The starting design is a 68-residue helical minibinder that lies across loops and short stretches of helix on its target, the D,D-heptose 1,7-bisphosphate phosphatase of Gluconobacter. Every structure and binding outcome described here is computed, not measured.

Target sequence: MADDEIQALDLSGSLLRPAVFLDRDGVINRDHGWVGTRERFEWESNVRETIARIADRGYHIFIVTNQSGIARGFYSERDLEHLMDWVIDSIREYGGNVDDWRYCPIHPEAVIEKYRGTSMDRKPGPGMLLDLLQRWELCPSCCLMFGDQPSDMAAARAAGVEGVTVGPVSLAELIASREGF

Starting design: MTEEEKKELFEKIAEKYGEEFAELFVEDLEKALKASPSEEEKNKGLAKLKNQTPGMELPFKVVQDEKN

Predicted structure:
Amino acid sequence: MADDEIQALDLSGSLLRPAVFLDRDGVINRDHGWVGTRERFEWESNVRETIARIADRGYHIFIVTNQSGIARGFYSERDLEHLMDWVIDSIREYGGNVDDWRYCPIHPEAVIEKYRGTSMDRKPGPGMLLDLLQRWELCPSCCLMFGDQPSDMAAARAAGVEGVTVGPVSLAELIASREGF
Amino acid sequence: MTEEEKKELFEKIAEKYGEEFAELFVEDLEKALKASPSEEEKNKGLAKLKNQTPGMELPFKVVQDEKN
Repeated sequence: MADDEIQALDLSGSLLRPAVFLDRDGVINRDHGWVGTRERFEWESNVRETIARIADRGYHIFIVTNQSGIARGFYSERDLEHLMDWVIDSIREYGGNVDDWRYCPIHPEAVIEKYRGTSMDRKPGPGMLLDLLQRWELCPSCCLMFGDQPSDMAAARAAGVEGVTVGPVSLAELIASREGF
Repeated sequence: MTEEEKKELFEKIAEKYGEEFAELFVEDLEKALKASPSEEEKNKGLAKLKNQTPGMELPFKVVQDEKN
């Protein structure tokens, strides 16, 4: 396996770091719609163990999620942040990690003025991916994006990142079968 | 936005990020401007867009208030 994805350390003589970008809804948790609190949050099967496996392979792990429920007033940014603190803590309890995360609360028809608009961060826009790639000094071609919607694939493409569709094949199944994990 | 401005915005976004995103981006901007109740809110939205697209020459003027 001379072409291990961690080869980025060897190829450039400097840091080319691999990373995995994960959508949240439909990948990490069941997509029940407007999941902004623990009461609506249900883990996808084996996802925490799967994230631990990804982390064990040396990948940075990021979550990038559209959260238009904030724009619609169904939950607040504070609600989401509290939820994600718990999500990430639980992932870490299983031996995984999340290095950073981004969310987009913007929607063109938001009922709350400060969230009304357009944003490069709203998938299929690549803004959340590009920000993380820049901040963490990542090579896009060394990274993967796992998402369950066409907008995830389009965001990945726009950022120069390979997209992998989740569903009906779960993240756990994709990682178990994919070479390099 | 005029039809010409929309076409120019679409082309600039599509060239850099692909047509699928460009189509949605222009559509969402139009919806946001239409949903905005005042010129001040529209200008805030356009200014935010300008900050999120550094280096891109947008096909419309962004009118900034004097707080900047």

The binder's Y17 and F21 rest on the target's M120 and P126, and its second helix runs past target P124, T118 and P108. Binder D28 and E41 form salt bridges with target R122 and R116, respectively. Each candidate alters the current lead, initially this design.

In helix 3, binder K48 grazes target K114, and binder Q52 hydrogen-bonds to target S119. Does K48->R/Q52->G help or harm binding?

It is predicted to harm. No reliable bound arrangement emerges. Glycine removes a hydrogen-bonding side chain and may loosen the helix, though either change could be responsible.

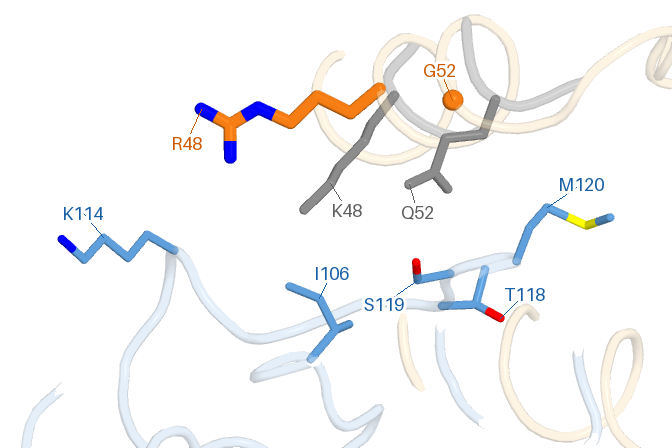
K48->R/Q52->G is overlaid on the earlier pose near target K114 and S119, with old side chains gray, new ones orange and target residues blue. Each close-up shows one of several predicted models, with close polar atoms joined by dashes; the discussion ignores those that don't recur across predictions.

Binder E20, in helix 2, touches target A154, while the binder's loop residue P37 brushes target R116. Can E20->V/P37->Q be regarded as beneficial?

No, it is computed to be detrimental. The binder's placement becomes uncertain, so contacts cannot explain why, although valine's poor fit in helices may contribute.

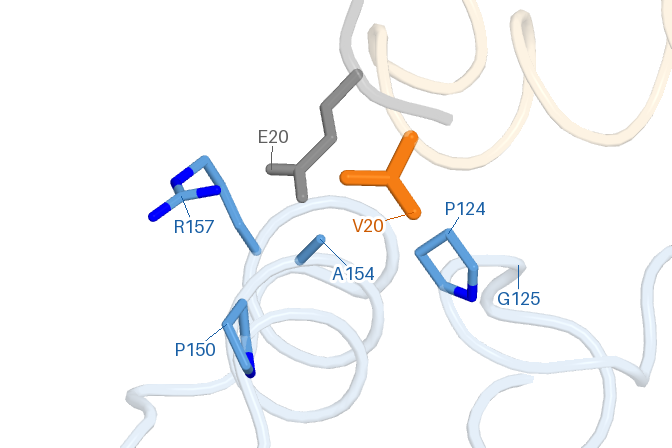
E20->V is overlaid on the earlier pose near target A154 and R157.

Binder T53 sits in a loop against target M120. What is the effect of P37->S/T53->F, which also replaces the proline near target R116?

Strongly positive in the prediction, and this becomes the current lead. S37 still only brushes R116, and F53 lies against M120, while binder F25 leaves M120 and binder Q52 loses its hydrogen bond to target S119. An aromatic ring plausibly covers methionine better than threonine does, but neither change is tested alone.

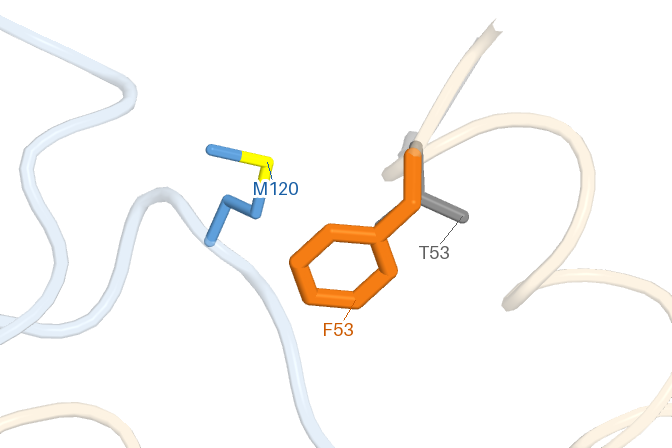
T53->F is shown beside target M120.

Binder Y17, in helix 1, touches target M120 and P126, and F21, in helix 2, covers those plus target P124 and G125. Y17->F/F21->W: keep or toss?

Toss; predicted binding worsens. Both rings retain their partners, F17 adds target L130, and binder Q52 regains its bond to target S119. These contacts do not account for the decline.

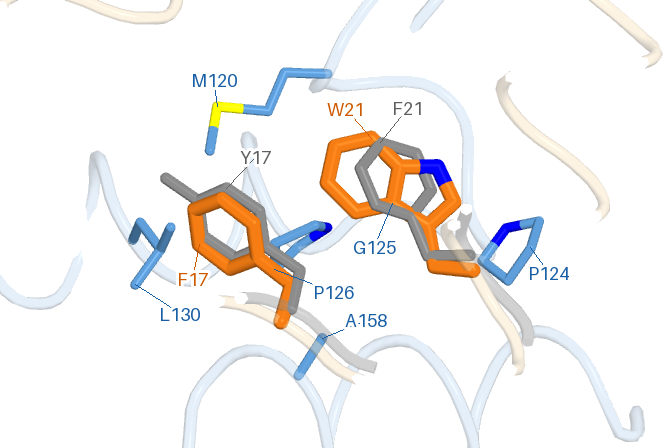
Y17->F/F21->W is shown with target M120, P124, P126 and L130.

Binder E41, in helix 3, pairs with target R116 but lies near the like-charged target E113. Does E41->K help or harm?

It harms modelled binding. K41 forms a salt bridge with E113 and gives up the one with R116, which suggests that the arginine is the more valuable partner.

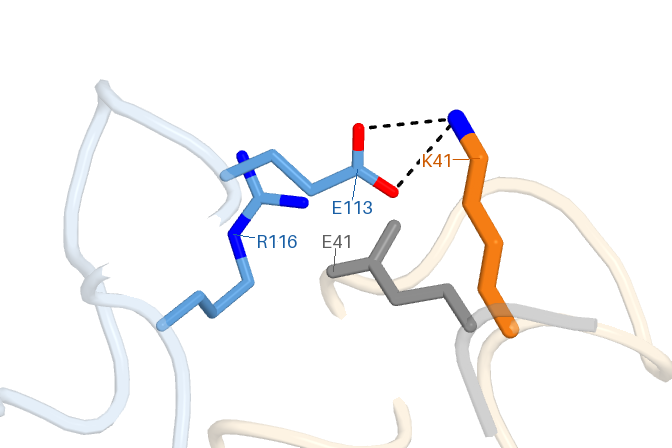
E41->K is shown with target E113 and R116.

In helix 2, binder E20 now bridges to target R157 as well as touching A154, and binder A32 nestles against target P108 and G117. Is E20->K/A32->M beneficial?

No, it is predicted to be highly detrimental, leaving no dependable pose. Lysine may repel R157, and methionine may be too large for the alanine's space.

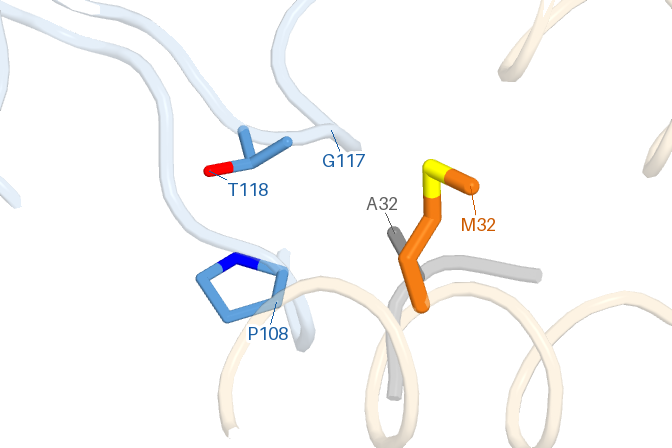
A32->M is shown with target P108, G117 and T118.

Binder E57 lies in a loop with no steady target contact. What is the effect of E41->K/E57->D, which also replaces the glutamate paired with target R116?

Negative, by computation. K41 again switches to target E113, binder A35 loses its backbone hydrogen bond to R116, and D57 finds no partner. The result resembles that of E41->K alone.

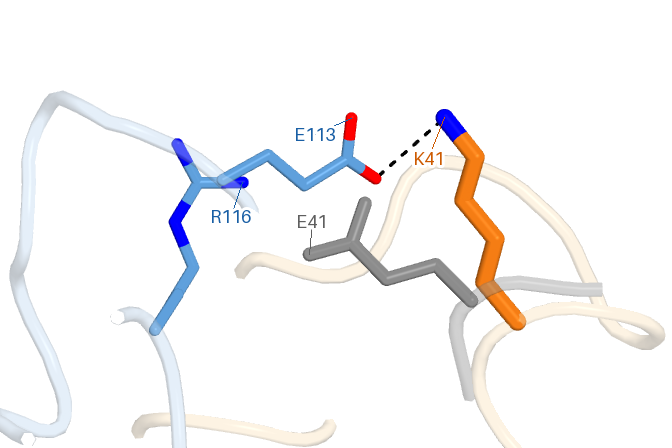
E41->K is drawn beside target E113 and R116.

Neither G45, in the binder's helix 3, nor its loop residue E57 consistently touches the target. G45->V/E57->D: keep or toss?

Either; predicted binding is about the same, so the current lead stays. V45 just reaches target R116 and D57 remains free, probably too peripheral to matter.

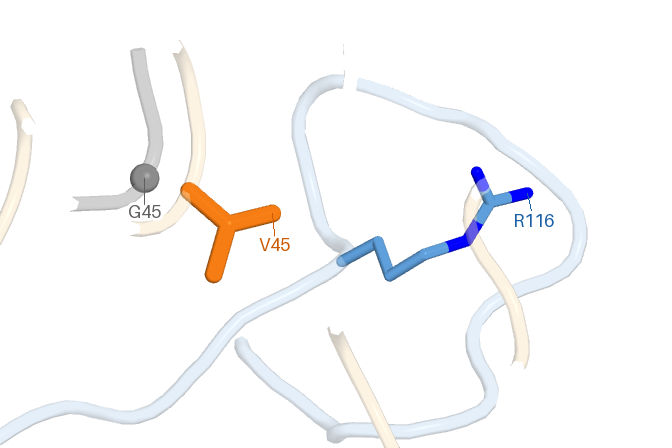
G45->V is shown near target R116.

Binder Y17 rests on target M120 and P126, and binder F25, in helix 2, on target T118 and S119. Does Y17->W/F25->S help or harm?

It is predicted to harm greatly, and the binder cannot be placed reliably. Serine may leave a gap over the target loop, tryptophan may crowd its neighbours, or both.

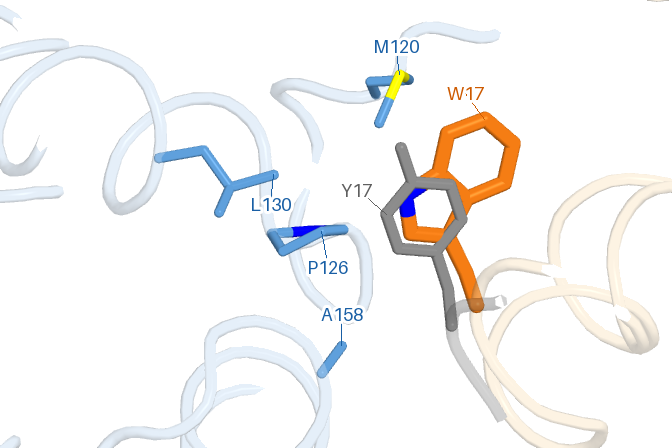
Y17->W is shown with target M120, P126 and L130.

Late in helix 2, binder A32 meets target P108 and G117, and binder A35 makes a backbone hydrogen bond to target R116. Can A32->R/A35->Y be considered beneficial?

No, modelled binding is far worse, with no convincing complex. Large side chains in place of alanines probably hold the helix away from the target.

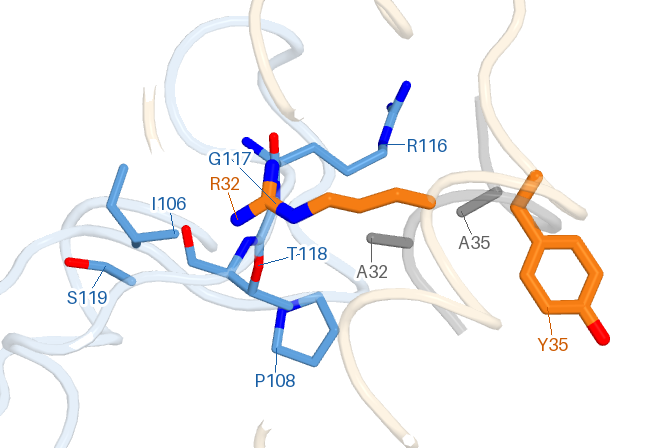
A32->R/A35->Y is overlaid on the earlier pose near target P108, R116 and G117.

In helix 3, binder K44 has no steady partner, while Q52 now touches target S119 and M120 and hydrogen-bonds to the target backbone at T118 and M120. What is the effect of K44->R/Q52->R?

Sharply negative, as predicted binding goes, and no clear pose remains. Losing glutamine's fit to the backbone is the likelier cause, though it is not isolated.

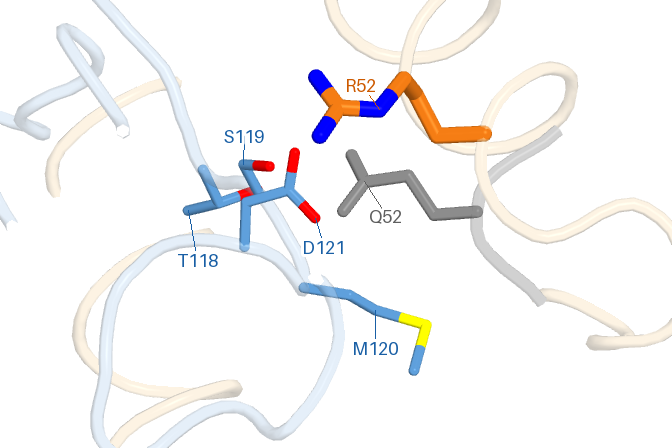
Q52->R is overlaid on the earlier pose near target T118, S119 and M120.

Binder Y17 covers target M120 and P126, and binder E41 bridges to target R116. Y17->F/E41->D: keep or toss?

Toss; computed binding falls steeply. F17 keeps the same partners, but D41 loses the bridge while staying near the negative charge of target E113. Aspartate seems too short to reach the arginine, although the missing tyrosine hydroxyl may also matter.

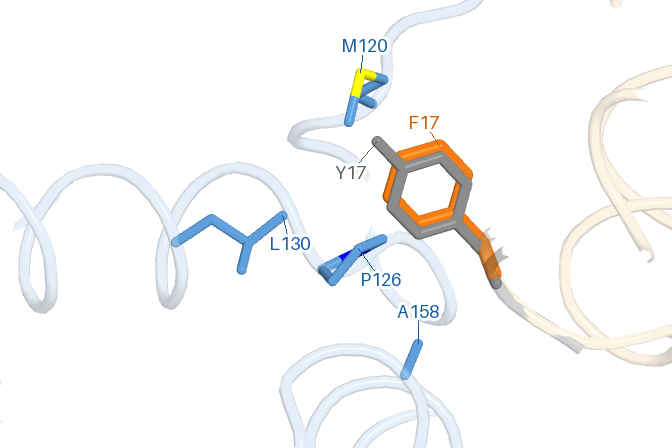
Y17->F is shown with target M120, P126 and L130.

The binder's loop residue S36 only skims target R116. Does S36->A help or harm?

It helps predicted binding, and the change joins the current lead. A36 skims R116 just as lightly, and binder Q52 stops resting against target S119. The contacts offer no explanation; alanine may steady the end of the neighbouring helix.

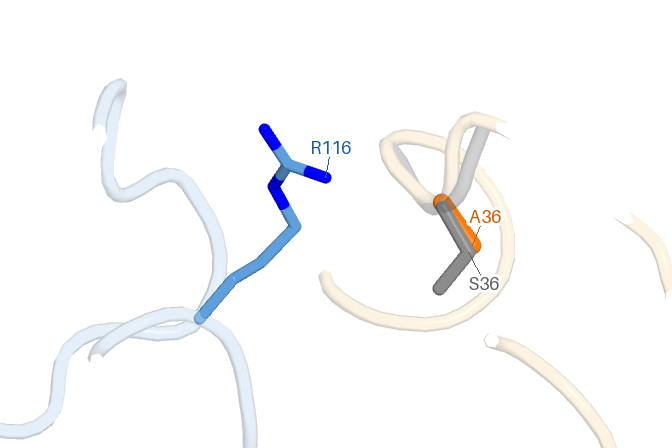
S36->A is shown near target R116.

Binder A32 still fits against target P108 and G117. Is A32->R beneficial on its own?

No, it is computed to be severely detrimental, with no trustworthy placement. This change alone is enough for a large loss, and together with the earlier candidates it suggests that the site has little spare room.

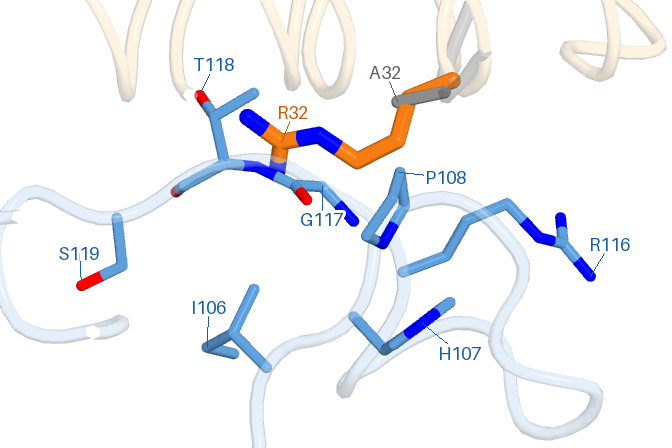
A32->R is overlaid on the earlier pose near target P108, G117 and T118.

Binder L49, in helix 3, makes glancing contact with target T118. What is the effect of L49->I?

Neutral, in the prediction, so the current lead keeps leucine. I49 touches T118 just as faintly, and such a loose contact presumably accepts either shape.

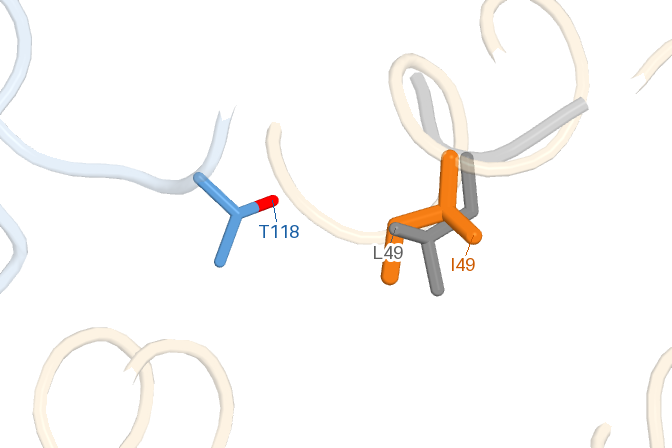
L49->I is shown near target T118.

Binder L24, in helix 2, lies against target P124. L24->Q: keep or toss?

Keep; predicted binding improves, making this the current lead. Q24 still lies against P124, and no new contact explains the gain. Glutamine may preserve the packing while offering a polar tip to water.

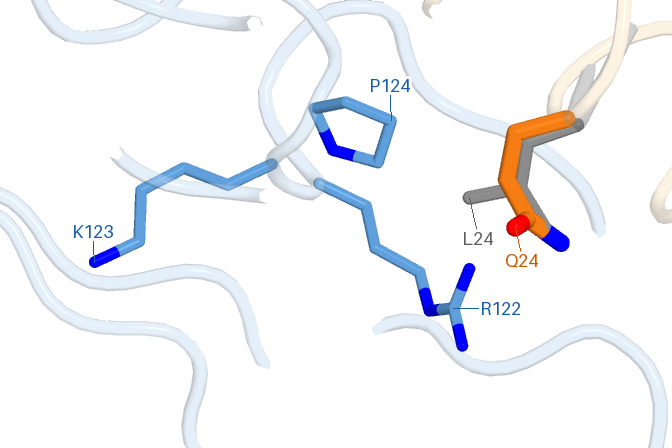
L24->Q is shown with target R122, K123 and P124.

The best design overall carries L24->Q/S36->A/P37->S/T53->F. It is predicted to bind far better than the start, and its interface is modelled with confidence.

Final design: MTEEEKKELFEKIAEKYGEEFAEQFVEDLEKALKAASSEEEKNKGLAKLKNQFPGMELPFKVVQDEKN

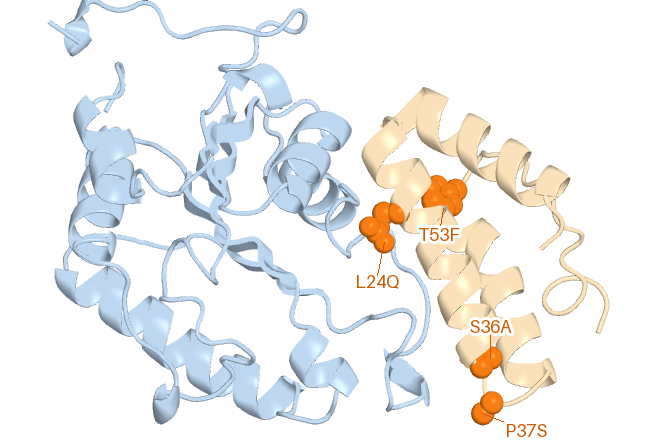
The final complex is shown with the target pale blue, the binder pale orange and the side chains that differ from the start as orange spheres.

What, then, does this target want from a binder?

The predictions favor aromatic cover for the target's M120 and nearby prolines, supplied by binder Y17, F21 and F53, with binder F25 and L29 on target T118. Around that patch they favor acidic side chains that reach arginines: binder E20, D28 and E41 pair with target R157, R122 and R116, respectively, although D28 is never varied. Glutamine suits binder position 52, where it bonds to the target backbone, and position 24, beside target P124. Small residues suit binder positions 32 and 35 to 37, along the target loop bearing R116 and G117.

The clearest things to avoid, each tested alone, are a bulky arginine at binder position 32 and a charge reversal at 41. Paired changes also lower predicted binding when they shorten the binder's E41, replace its E20 or Q52, or alter its rings at 17, 21 and 25, though the share of each change remains uncertain.